# Designing a minibinder against the RNase III domain of NUCLEAR FUSION DEFECTIVE 2

The target is the RNase III domain of the Arabidopsis thaliana protein NUCLEAR FUSION DEFECTIVE 2.

Target sequence: LAKLQTQIGYKFNNINLLRRAMTHASFSQENNKALSIFGTHIIETAVSLQFLAKDIDISSKALGRLISEVSNVESSCALDGDRLGLGKIIRVSTKTDASNSAILCTGFRAIFGAIAIDAG

Starting minibinder sequence: NDYDLDDPADAERAGREYQIRLLNLIERMRDDPGDEEARREFREAQSRFRDFVRDLLERARNGSAAQRRAAGMLLIERILIDLAGERAQ

Folding the sequences together gives this model.
Amino acid sequence: LAKLQTQIGYKFNNINLLRRAMTHASFSQENNKALSIFGTHIIETAVSLQFLAKDIDISSKALGRLISEVSNVESSCALDGDRLGLGKIIRVSTKTDASNSAILCTGFRAIFGAIAIDAG
Amino acid sequence: NDYDLDDPADAERAGREYQIRLLNLIERMRDDPGDEEARREFREAQSRFRDFVRDLLERARNGSAAQRRAAGMLLIERILIDLAGERAQ
Repeated sequence: LAKLQTQIGYKFNNINLLRRAMTHASFSQENNKALSIFGTHIIETAVSLQFLAKDIDISSKALGRLISEVSNVESSCALDGDRLGLGKIIRVSTKTDASNSAILCTGFRAIFGAIAIDAG
Repeated sequence: NDYDLDDPADAERAGREYQIRLLNLIERMRDDPGDEEARREFREAQSRFRDFVRDLLERARNGSAAQRRAAGMLLIERILIDLAGERAQ
């Protein structure tokens, strides 16, 4: 987890939030599903704020496309999770492949949910 | 590119300016993959924005709840910009 904190440039006050974010449902009942749902909203809010700050009159179609690009499992979310090396960090059961795109994406989203809780 | 973290309005202005510039540089890199100047400018601005966010988070630790939430959101925005820049290269 220390390497992941360096990669994202944030040191958690409560490291158990990051550990929870890196725990797939196959591993424990205490897992990243709720954090991932929350993290999705956090990511979409952040993208919205970025592009509205750039152009308050951005069309709804253009903004929707930009948000969707960040949210796509195969094209963005899972690739970003893979770039962060989450396949080697996310705790899964022995029969589960942590490199699965959906698992990588869920973990990626959960990191942002955990950051929002820990920083606020 | 100077800012005063003791002035919340100036900190907010600086953060927005960093984001707008970095997003425009990402667009330039996506539109022209051979634009080496855009890549150089992005790396420089990215480094400065990382330093800005680190300093803001440290200041916010002893600040109000609103200041901590704002700094946290800016951190999230910075991370997303870093990843988008990587995709554009």

Every structure and binding effect described here comes from computation, not measurement.

## Candidate 1: Glu77Gln + Ile79Leu

In the binder's third helix, Glu77 lies against target Ala46 and Gln50, and Ile79 against target Ile8 and Phe112. The sequence containing both replacements is predicted to bind more tightly than the start and becomes the running best.

Leu79 keeps the same partners, while Gln77 adds a hydrogen bond to the backbone of target Ala46. An amide can donate to a backbone carbonyl, which a charged carboxylate cannot. That may explain the gain, although this pair does not separate the two effects.

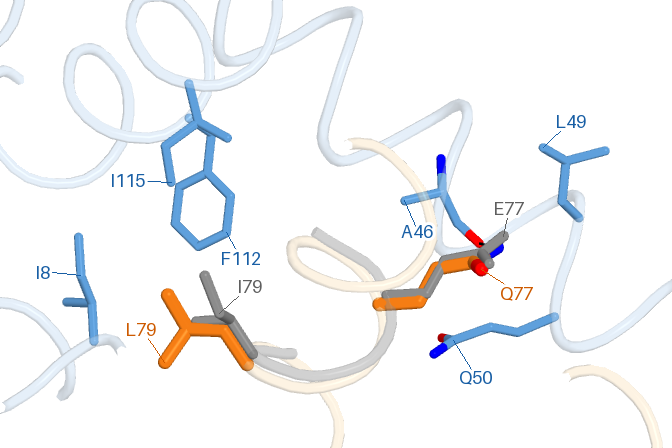
Glu77Gln + Ile79Leu near target Ile8, Ala46, Gln50 and Phe112, with old side chains gray, new ones orange and target residues blue. Throughout, dashed lines are the polar contacts of just the one model drawn; the text counts only contacts that most of the models share.

## Candidate 2: Leu80Trp

Binder Leu80, in the third helix, nestles against target Ile43 and Phe112. Given Leu80Trp, the model would expect greatly diminished binding, so leucine stays.

Tryptophan keeps target Ile43 and reaches Val47, Val70 and Phe108, but leaves Phe112. Binder Leu23, Leu57 and Arg69 also lose contacts, suggesting that the bulky ring disturbs how the helices sit.

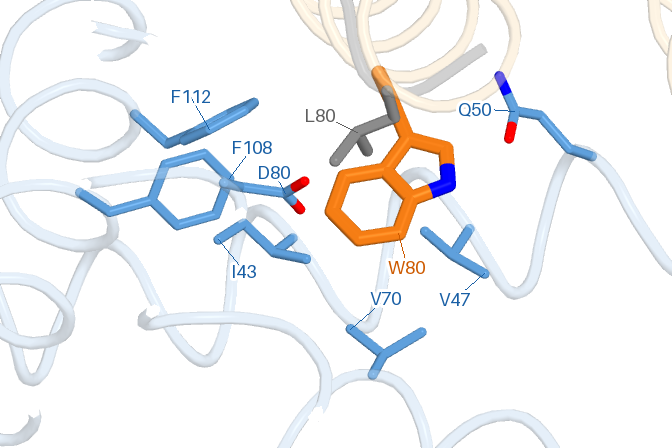
Leu80Trp among target Ile43, Val47, Val70, Phe108 and Phe112.

## Candidate 3: Glu86Ala

Near the end of the binder's third helix, Glu86 forms a salt bridge with target Arg83. Placed in the running best, Glu86Ala seems inconsequential for predicted binding and is not carried forward.

Alanine still touches the arginine. The charge pair apparently adds little, as is common where water competes for both partners.

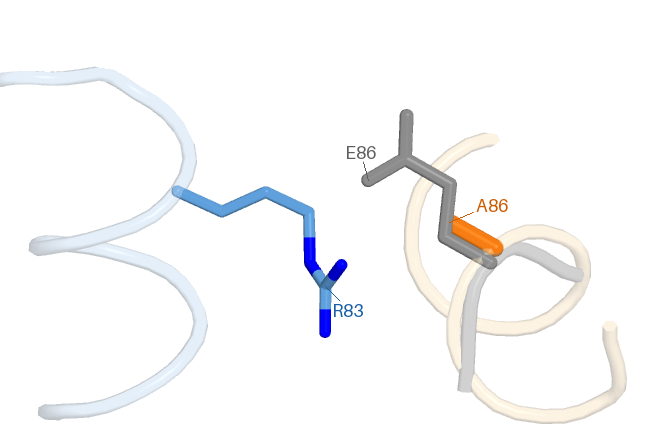
Glu86Ala beside target Arg83.

## Candidate 4: Arg30Tyr + Ile76Val

Binder Arg30, in the first helix, only grazes target Glu69, whereas Ile76, in the third, meets target Ile42, Phe112 and Ile115. The prediction marks this pair as affinity-reducing, and it is dropped.

Tyr30 finds no lasting partner, and Val76 no longer reaches target Ile115. Shortening a side chain in this hydrophobic patch plausibly leaves a gap, though position 30 may share the blame.

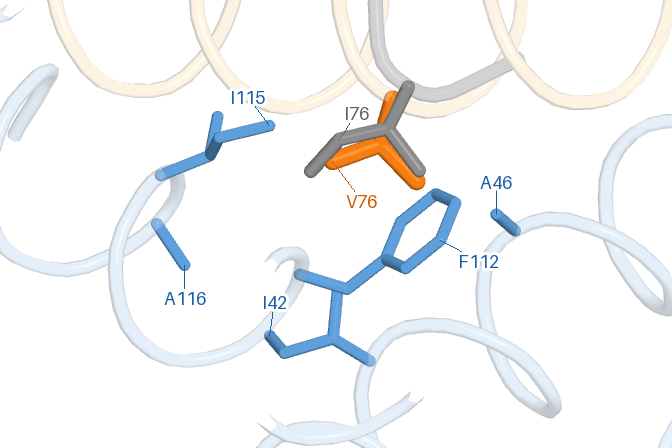
Ile76Val with target Ile42, Phe112 and Ile115.

## Candidate 5: Asn24Gln + Leu75Ile

Asn24, in the binder's first helix, hydrogen-bonds to target Lys54, and Leu75, in the third, rests on target Tyr10 and Ile115. Once both replacements are made, the modelled interaction is about as strong as in the running best, which stands.

Gln24 merely brushes the lysine, and Ile75 keeps only the tyrosine. The lost contacts may be dispensable, or offset by new ones such as binder Arg78's hydrogen bond to the backbone of target Gly9.

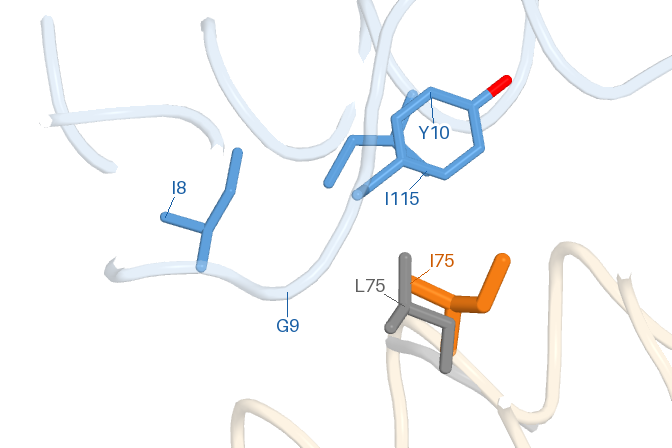
Leu75Ile near target Ile8, Gly9, Tyr10 and Ile115.

## Candidate 6: Arg16Tyr + Leu79Val

Binder Arg16, in the first helix, touches target Ala53, while Leu79 sits against target Ile8 and Phe112. The sequence containing this pair is predicted to bind more loosely and is set aside.

Tyr16 adds target Leu49, and Val79 retains leucine's partners, but binder Leu23, Leu57 and Arg69 lose contacts. Valine is shorter and less suited to helices than leucine, a possible cost that cannot be separated from the tyrosine's effect.

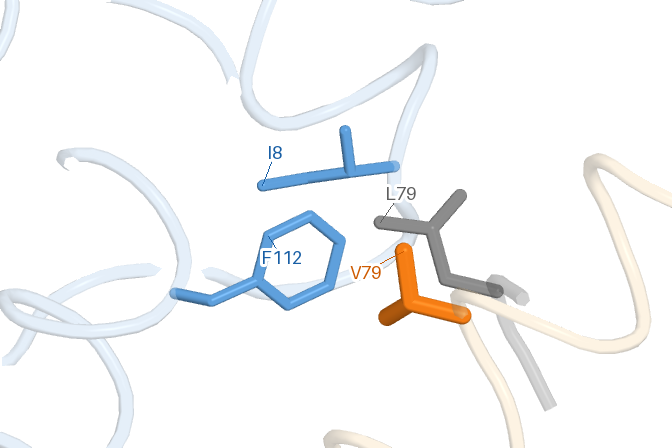
Leu79Val beside target Ile8 and Phe112.

## Candidate 7: Asn24Glu + Leu75Phe

In the running best, Asn24 still bonds to target Lys54, and Leu75 contacts target Tyr10 and Ile115. Given these replacements, the model would expect essentially unaltered binding, and neither is kept.

Glu24 hardly engages the lysine despite their opposite charges. Phe75 extends its contacts to target Ile8 and Gly9. Either the extra coverage is worth little or the two changes cancel.

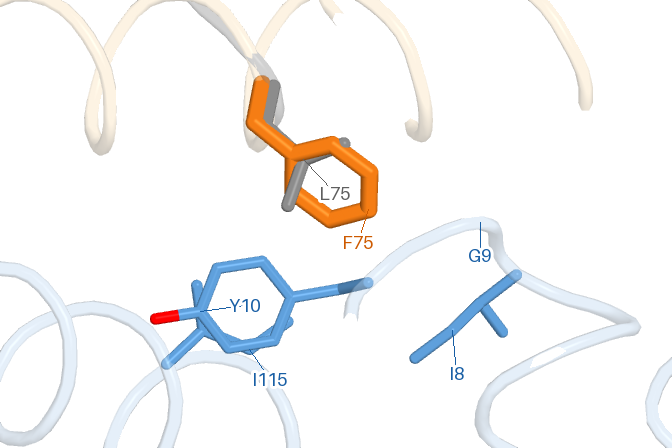
Leu75Phe with target Ile8, Gly9, Tyr10 and Ile115.

## Candidate 8: Leu83Asn + Glu86Asp

Late in the binder's third helix, Leu83 lies against target Asp80 and Phe108, and Glu86 pairs with target Arg83. These replacements seem to matter little for computed binding, so the running best stays.

Asn83 keeps the same neighbors, and Asp86 touches the arginine without a salt bridge. This suggests that binder position 83 need not be hydrophobic, and again that the bridge is optional.

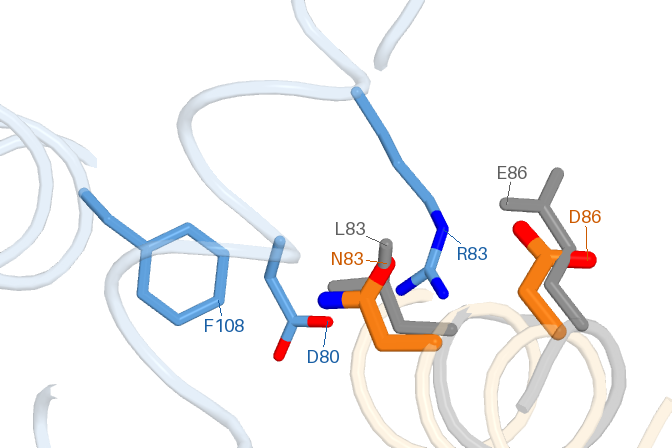
Leu83Asn + Glu86Asp near target Asp80, Arg83 and Phe108.

## Candidate 9: Leu57Gln + Ile81Leu

Leu57, in the binder's second helix, leans on target Tyr10, while Ile81, in the third, just reaches target Gln50. The predicted verdict is affinity-neutral, and the pair is not adopted.

Gln57 largely lets go of the tyrosine, while Leu81 settles against the target glutamine. A loss at one site may be balancing a gain at the other.

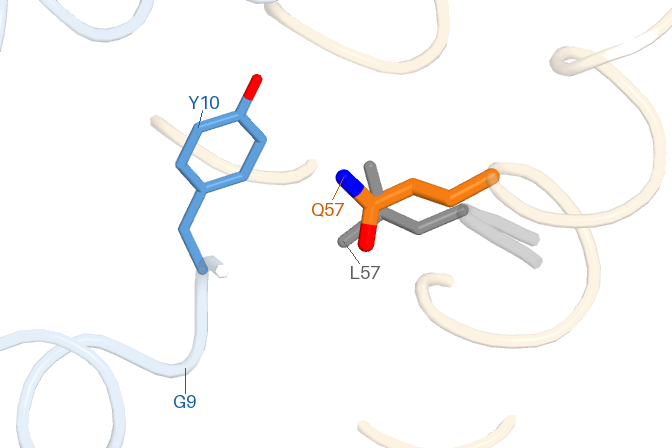
Leu57Gln beside target Gly9 and Tyr10.

## Candidate 10: Arg16Gln

Binder Arg16 contacts target Ala53 from the first helix and has no salt bridge to the target. Once Arg16Gln is made, the modelled interaction is slightly strengthened, and this becomes the running best.

Glutamine touches the same alanine, so the contacts do not explain the small gain.

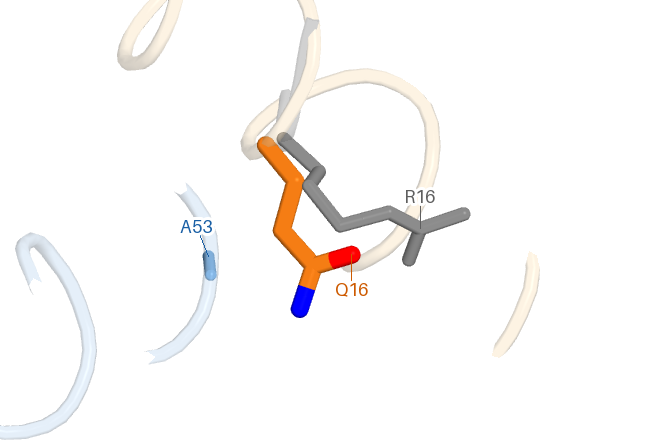
Arg16Gln next to target Ala53.

## Candidate 11: Asn24Tyr + Arg78Tyr

Binder Asn24 hydrogen-bonds to target Lys54, and Arg78, in the third helix, to the backbone of target Ile8. The sequence containing both tyrosines is predicted to bind far more loosely and is discarded.

Neither ring holds a stable contact with the target, and binder Ile20 and Leu23 lose packing around target Gln50, Ala53 and Lys54. Earlier candidates tolerate losing Asn24's bond, so the likelier causes are the loss of Arg78's bond, poor accommodation of the rings, or both.

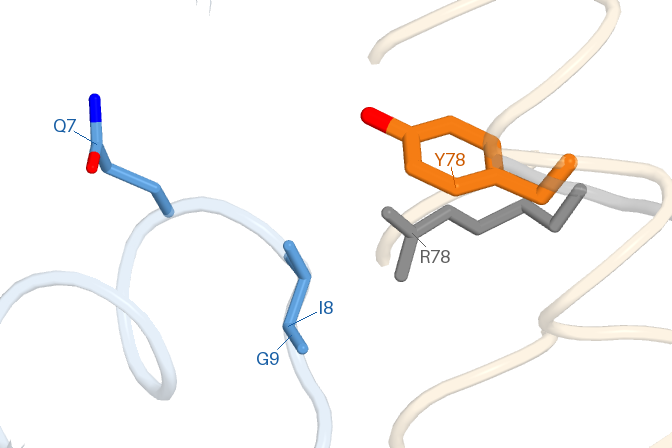
Arg78Tyr near target Gln7, Ile8 and Gly9.

## Candidate 12: Gly72Leu + Leu75Tyr

Gly72, in the binder's third helix, skims target Ile115 and Ala119, one turn from where Leu75 meets target Tyr10 and Ile115. Given this pair, the model would expect sharply diminished binding, and the running best is retained.

Leu72 presses on target Ala116 and Ala119, and Tyr75 bonds to the backbone of target Ile8, but binder Ile76 loses target Ile115. Since candidate 7 tolerates a ring at 75, crowding at 72 is the stronger suspect, though tyrosine's hydroxyl could also matter.

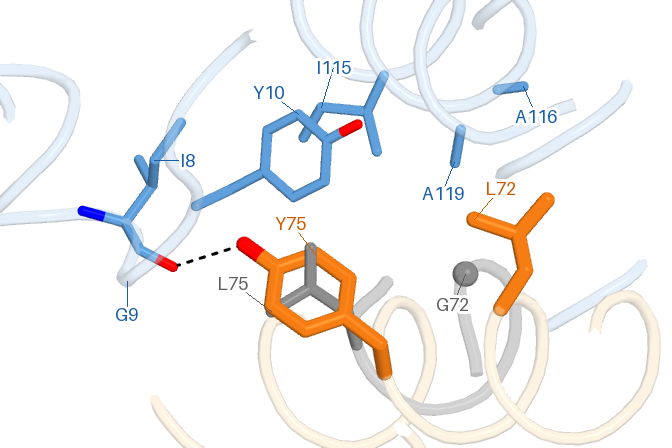
Gly72Leu + Leu75Tyr among target Ile8, Tyr10, Ile115, Ala116 and Ala119.

## Candidate 13: Leu57Gln

Binder Leu57, the second-helix partner of target Tyr10, is now replaced alone. Placed in the running best, Leu57Gln seems unfavorable to predicted binding, so leucine stays.

Glutamine again makes only glancing contact, suggesting that a nonpolar surface against this ring is useful. Ile81Leu may have masked the cost in candidate 9, although the two candidates also differ at position 16.

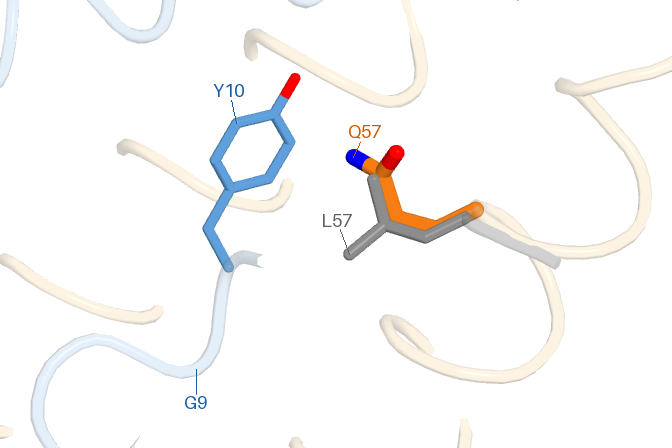
Leu57Gln with target Gly9 and Tyr10.

## Candidate 14: Gln77Trp + Leu83Arg

Binder Gln77 lies against target Ala46 and Gln50 and hydrogen-bonds with them, while Leu83 contacts target Asp80 and Phe108. The prediction marks this pair as strongly affinity-reducing, and it goes no further.

Trp77 keeps the bond to target Ala46 and spreads onto Val47, Phe51 and Val70, while the new arginine bonds to the backbone of target Gln7. The binder shifts, and its Gln16 and Ile20 lose their hold on target Ala53. One or both larger side chains probably cannot fit the original arrangement.

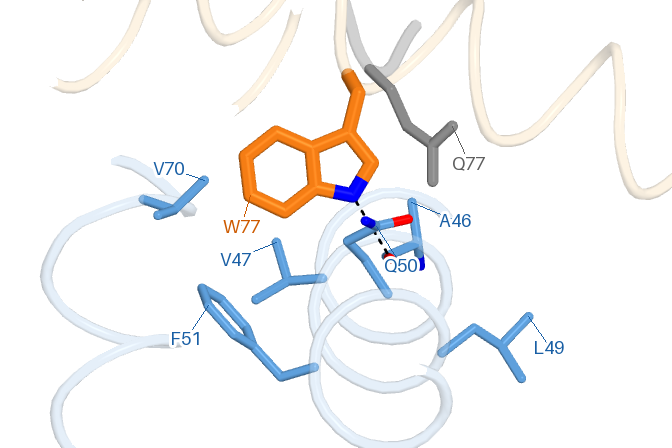
Gln77Trp among target Ala46, Val47, Gln50, Phe51 and Val70.

## Candidate 15: Leu75Ala + Glu86Ala

In the running best's third helix, Leu75 rests on target Tyr10 and Ile115, and Glu86 now simply touches target Arg83. Once both become alanine, the modelled interaction is strengthened, making this the running best.

Ala75 only grazes target Gly9 and Tyr10, and Ala86 stays against the arginine, so no added contact accounts for the gain. Alanine's strong preference for helices may help. Glu86Ala alone is neutral in an earlier background, which hints at a role for Leu75Ala without isolating it.

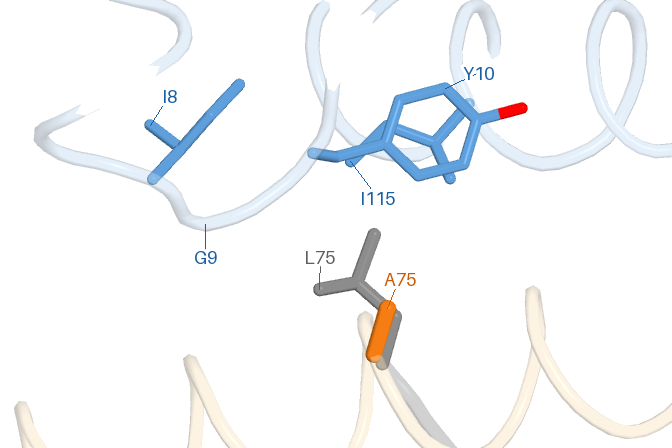
Leu75Ala near target Ile8, Gly9, Tyr10 and Ile115.

## Candidate 16: Gln16Leu + Arg87Tyr

Binder Gln16 touches target Ala53. Arg87, at the end of the third helix, hydrogen-bonds to target Ser76 and forms a salt bridge with target Asp80. The sequence containing both replacements is predicted to bind more loosely and is not kept.

Leu16 retains its neighbor, while Tyr87 trades arginine's partners for target Leu79 and the backbone of target Ser75. Candidate 5 loses the salt bridge at no net cost, so the accompanying contact losses at binder Ile76, Gln77 and Leu80 may matter more.

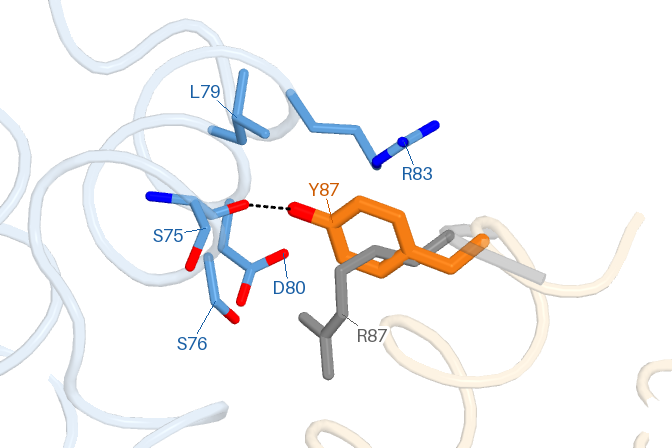
Arg87Tyr with target Ser75, Ser76, Leu79 and Asp80.

## Candidate 17: Arg50Lys

Arg50, in the binder's second helix, has no persistent contact with the target. Given Arg50Lys, the model would expect roughly unaltered binding, and arginine stays.

Lysine does not engage the target either. Although some contacts rearrange elsewhere, a charge-preserving swap away from the interface probably has little to act on.

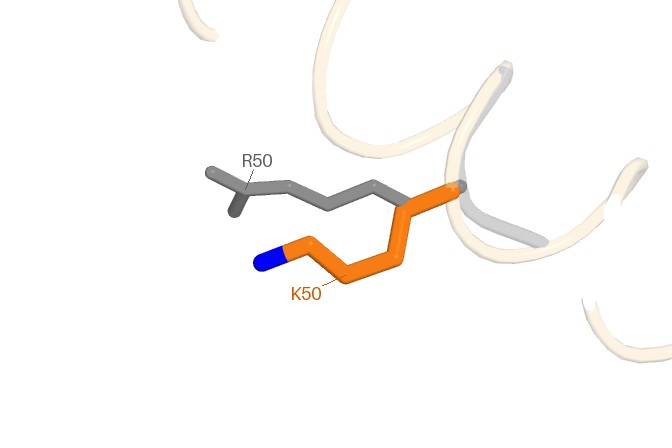
Arg50Lys, with no target residue near enough to be drawn.

## Candidate 18: Arg39Lys + Gln77Glu

Binder Arg39, in the second helix, has no regular target partner, whereas Gln77 engages target Gln50 and the backbone of Ala46. Placed in the running best, the pair seems slightly unfavorable to predicted binding and is left behind.

Lys39 remains uninvolved. Glu77 keeps target Gln50 but loses both its packing and its hydrogen bond with target Ala46, the likelier source of the decline.

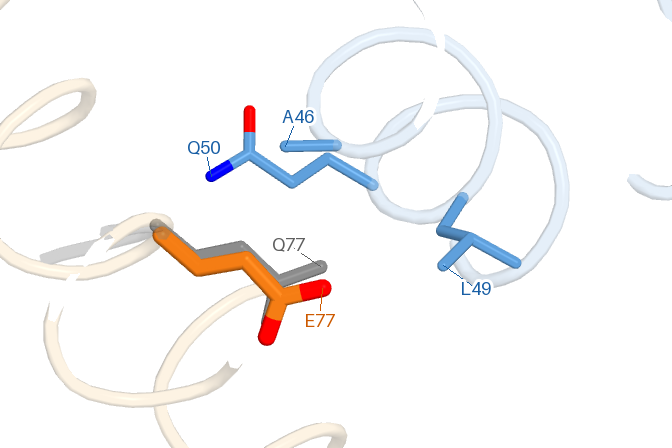
Gln77Glu beside target Ala46, Leu49 and Gln50.

## Candidate 19: Gln77Glu

Here only binder Gln77, the partner of target Ala46 and Gln50, returns to its starting identity. The predicted verdict is affinity-reducing, so glutamine stays.

Glutamate again loses target Ala46. The two side chains are nearly the same size, so this isolated change suggests that the site prefers a neutral hydrogen-bond donor to a negative charge.

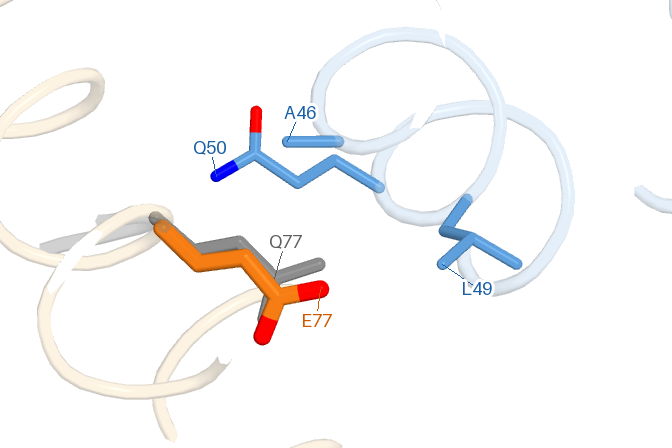
Gln77Glu with target Ala46, Leu49 and Gln50.

## The overall best design

Candidate 15 is the overall best, with far better predicted binding than the start. It carries Arg16Gln + Leu75Ala + Glu77Gln + Ile79Leu + Glu86Ala.

Final sequence: NDYDLDDPADAERAGQEYQIRLLNLIERMRDDPGDEEARREFREAQSRFRDFVRDLLERARNGSAAQRRAAGMLAIQRLLIDLAGARAQ

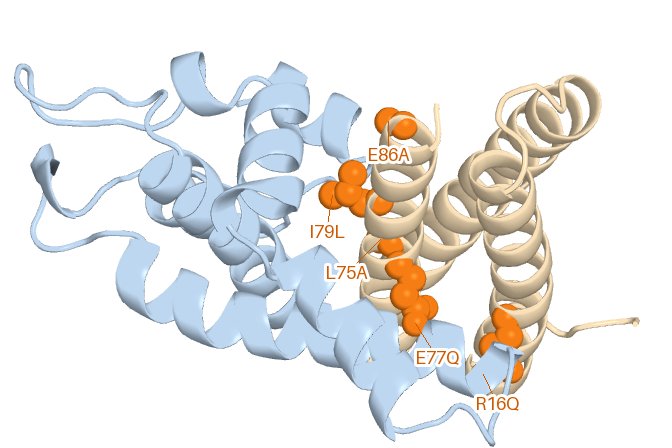
The whole final complex, with the target pale blue, the binder pale orange and side chains that differ from the start as orange spheres.

## What this target wants from a binder

The predictions favor a third helix that lays medium-sized aliphatic side chains, Ile76, Leu79 and Leu80, around target Phe112 and nearby Ile8, Ile42, Ile43 and Ile115. Single replacements support keeping binder Leu80, Leu57 against target Tyr10, and Gln77 as a compact donor to the backbone of target Ala46.

Polar contacts surround this core. Binder Arg78 reaches the backbone of target Ile8, and Arg87 reaches target Ser76 and Asp80. Both look worth keeping, though each is replaced only as part of a pair. In the first helix, glutamine is slightly favored over arginine at 16. Binder Gln19, Ile20, Leu23 and Glu27 cover the target from Gln50 to Lys54, but their individual importance is untested.

Binder positions 24, 75, 83 and 86 accept some variation, and alanines at 75 and 86 are favored together. The predictions argue against tryptophan at 80, glutamate at 77 and glutamine alone at 57. Paired replacements also caution against valine at 76 or 79, leucine in place of Gly72, arginine at 83, and aromatic rings at 24, 77, 78 or 87. Overall, they favor side chains that fit the existing seating of the helices over larger ones that gain local contacts while loosening others.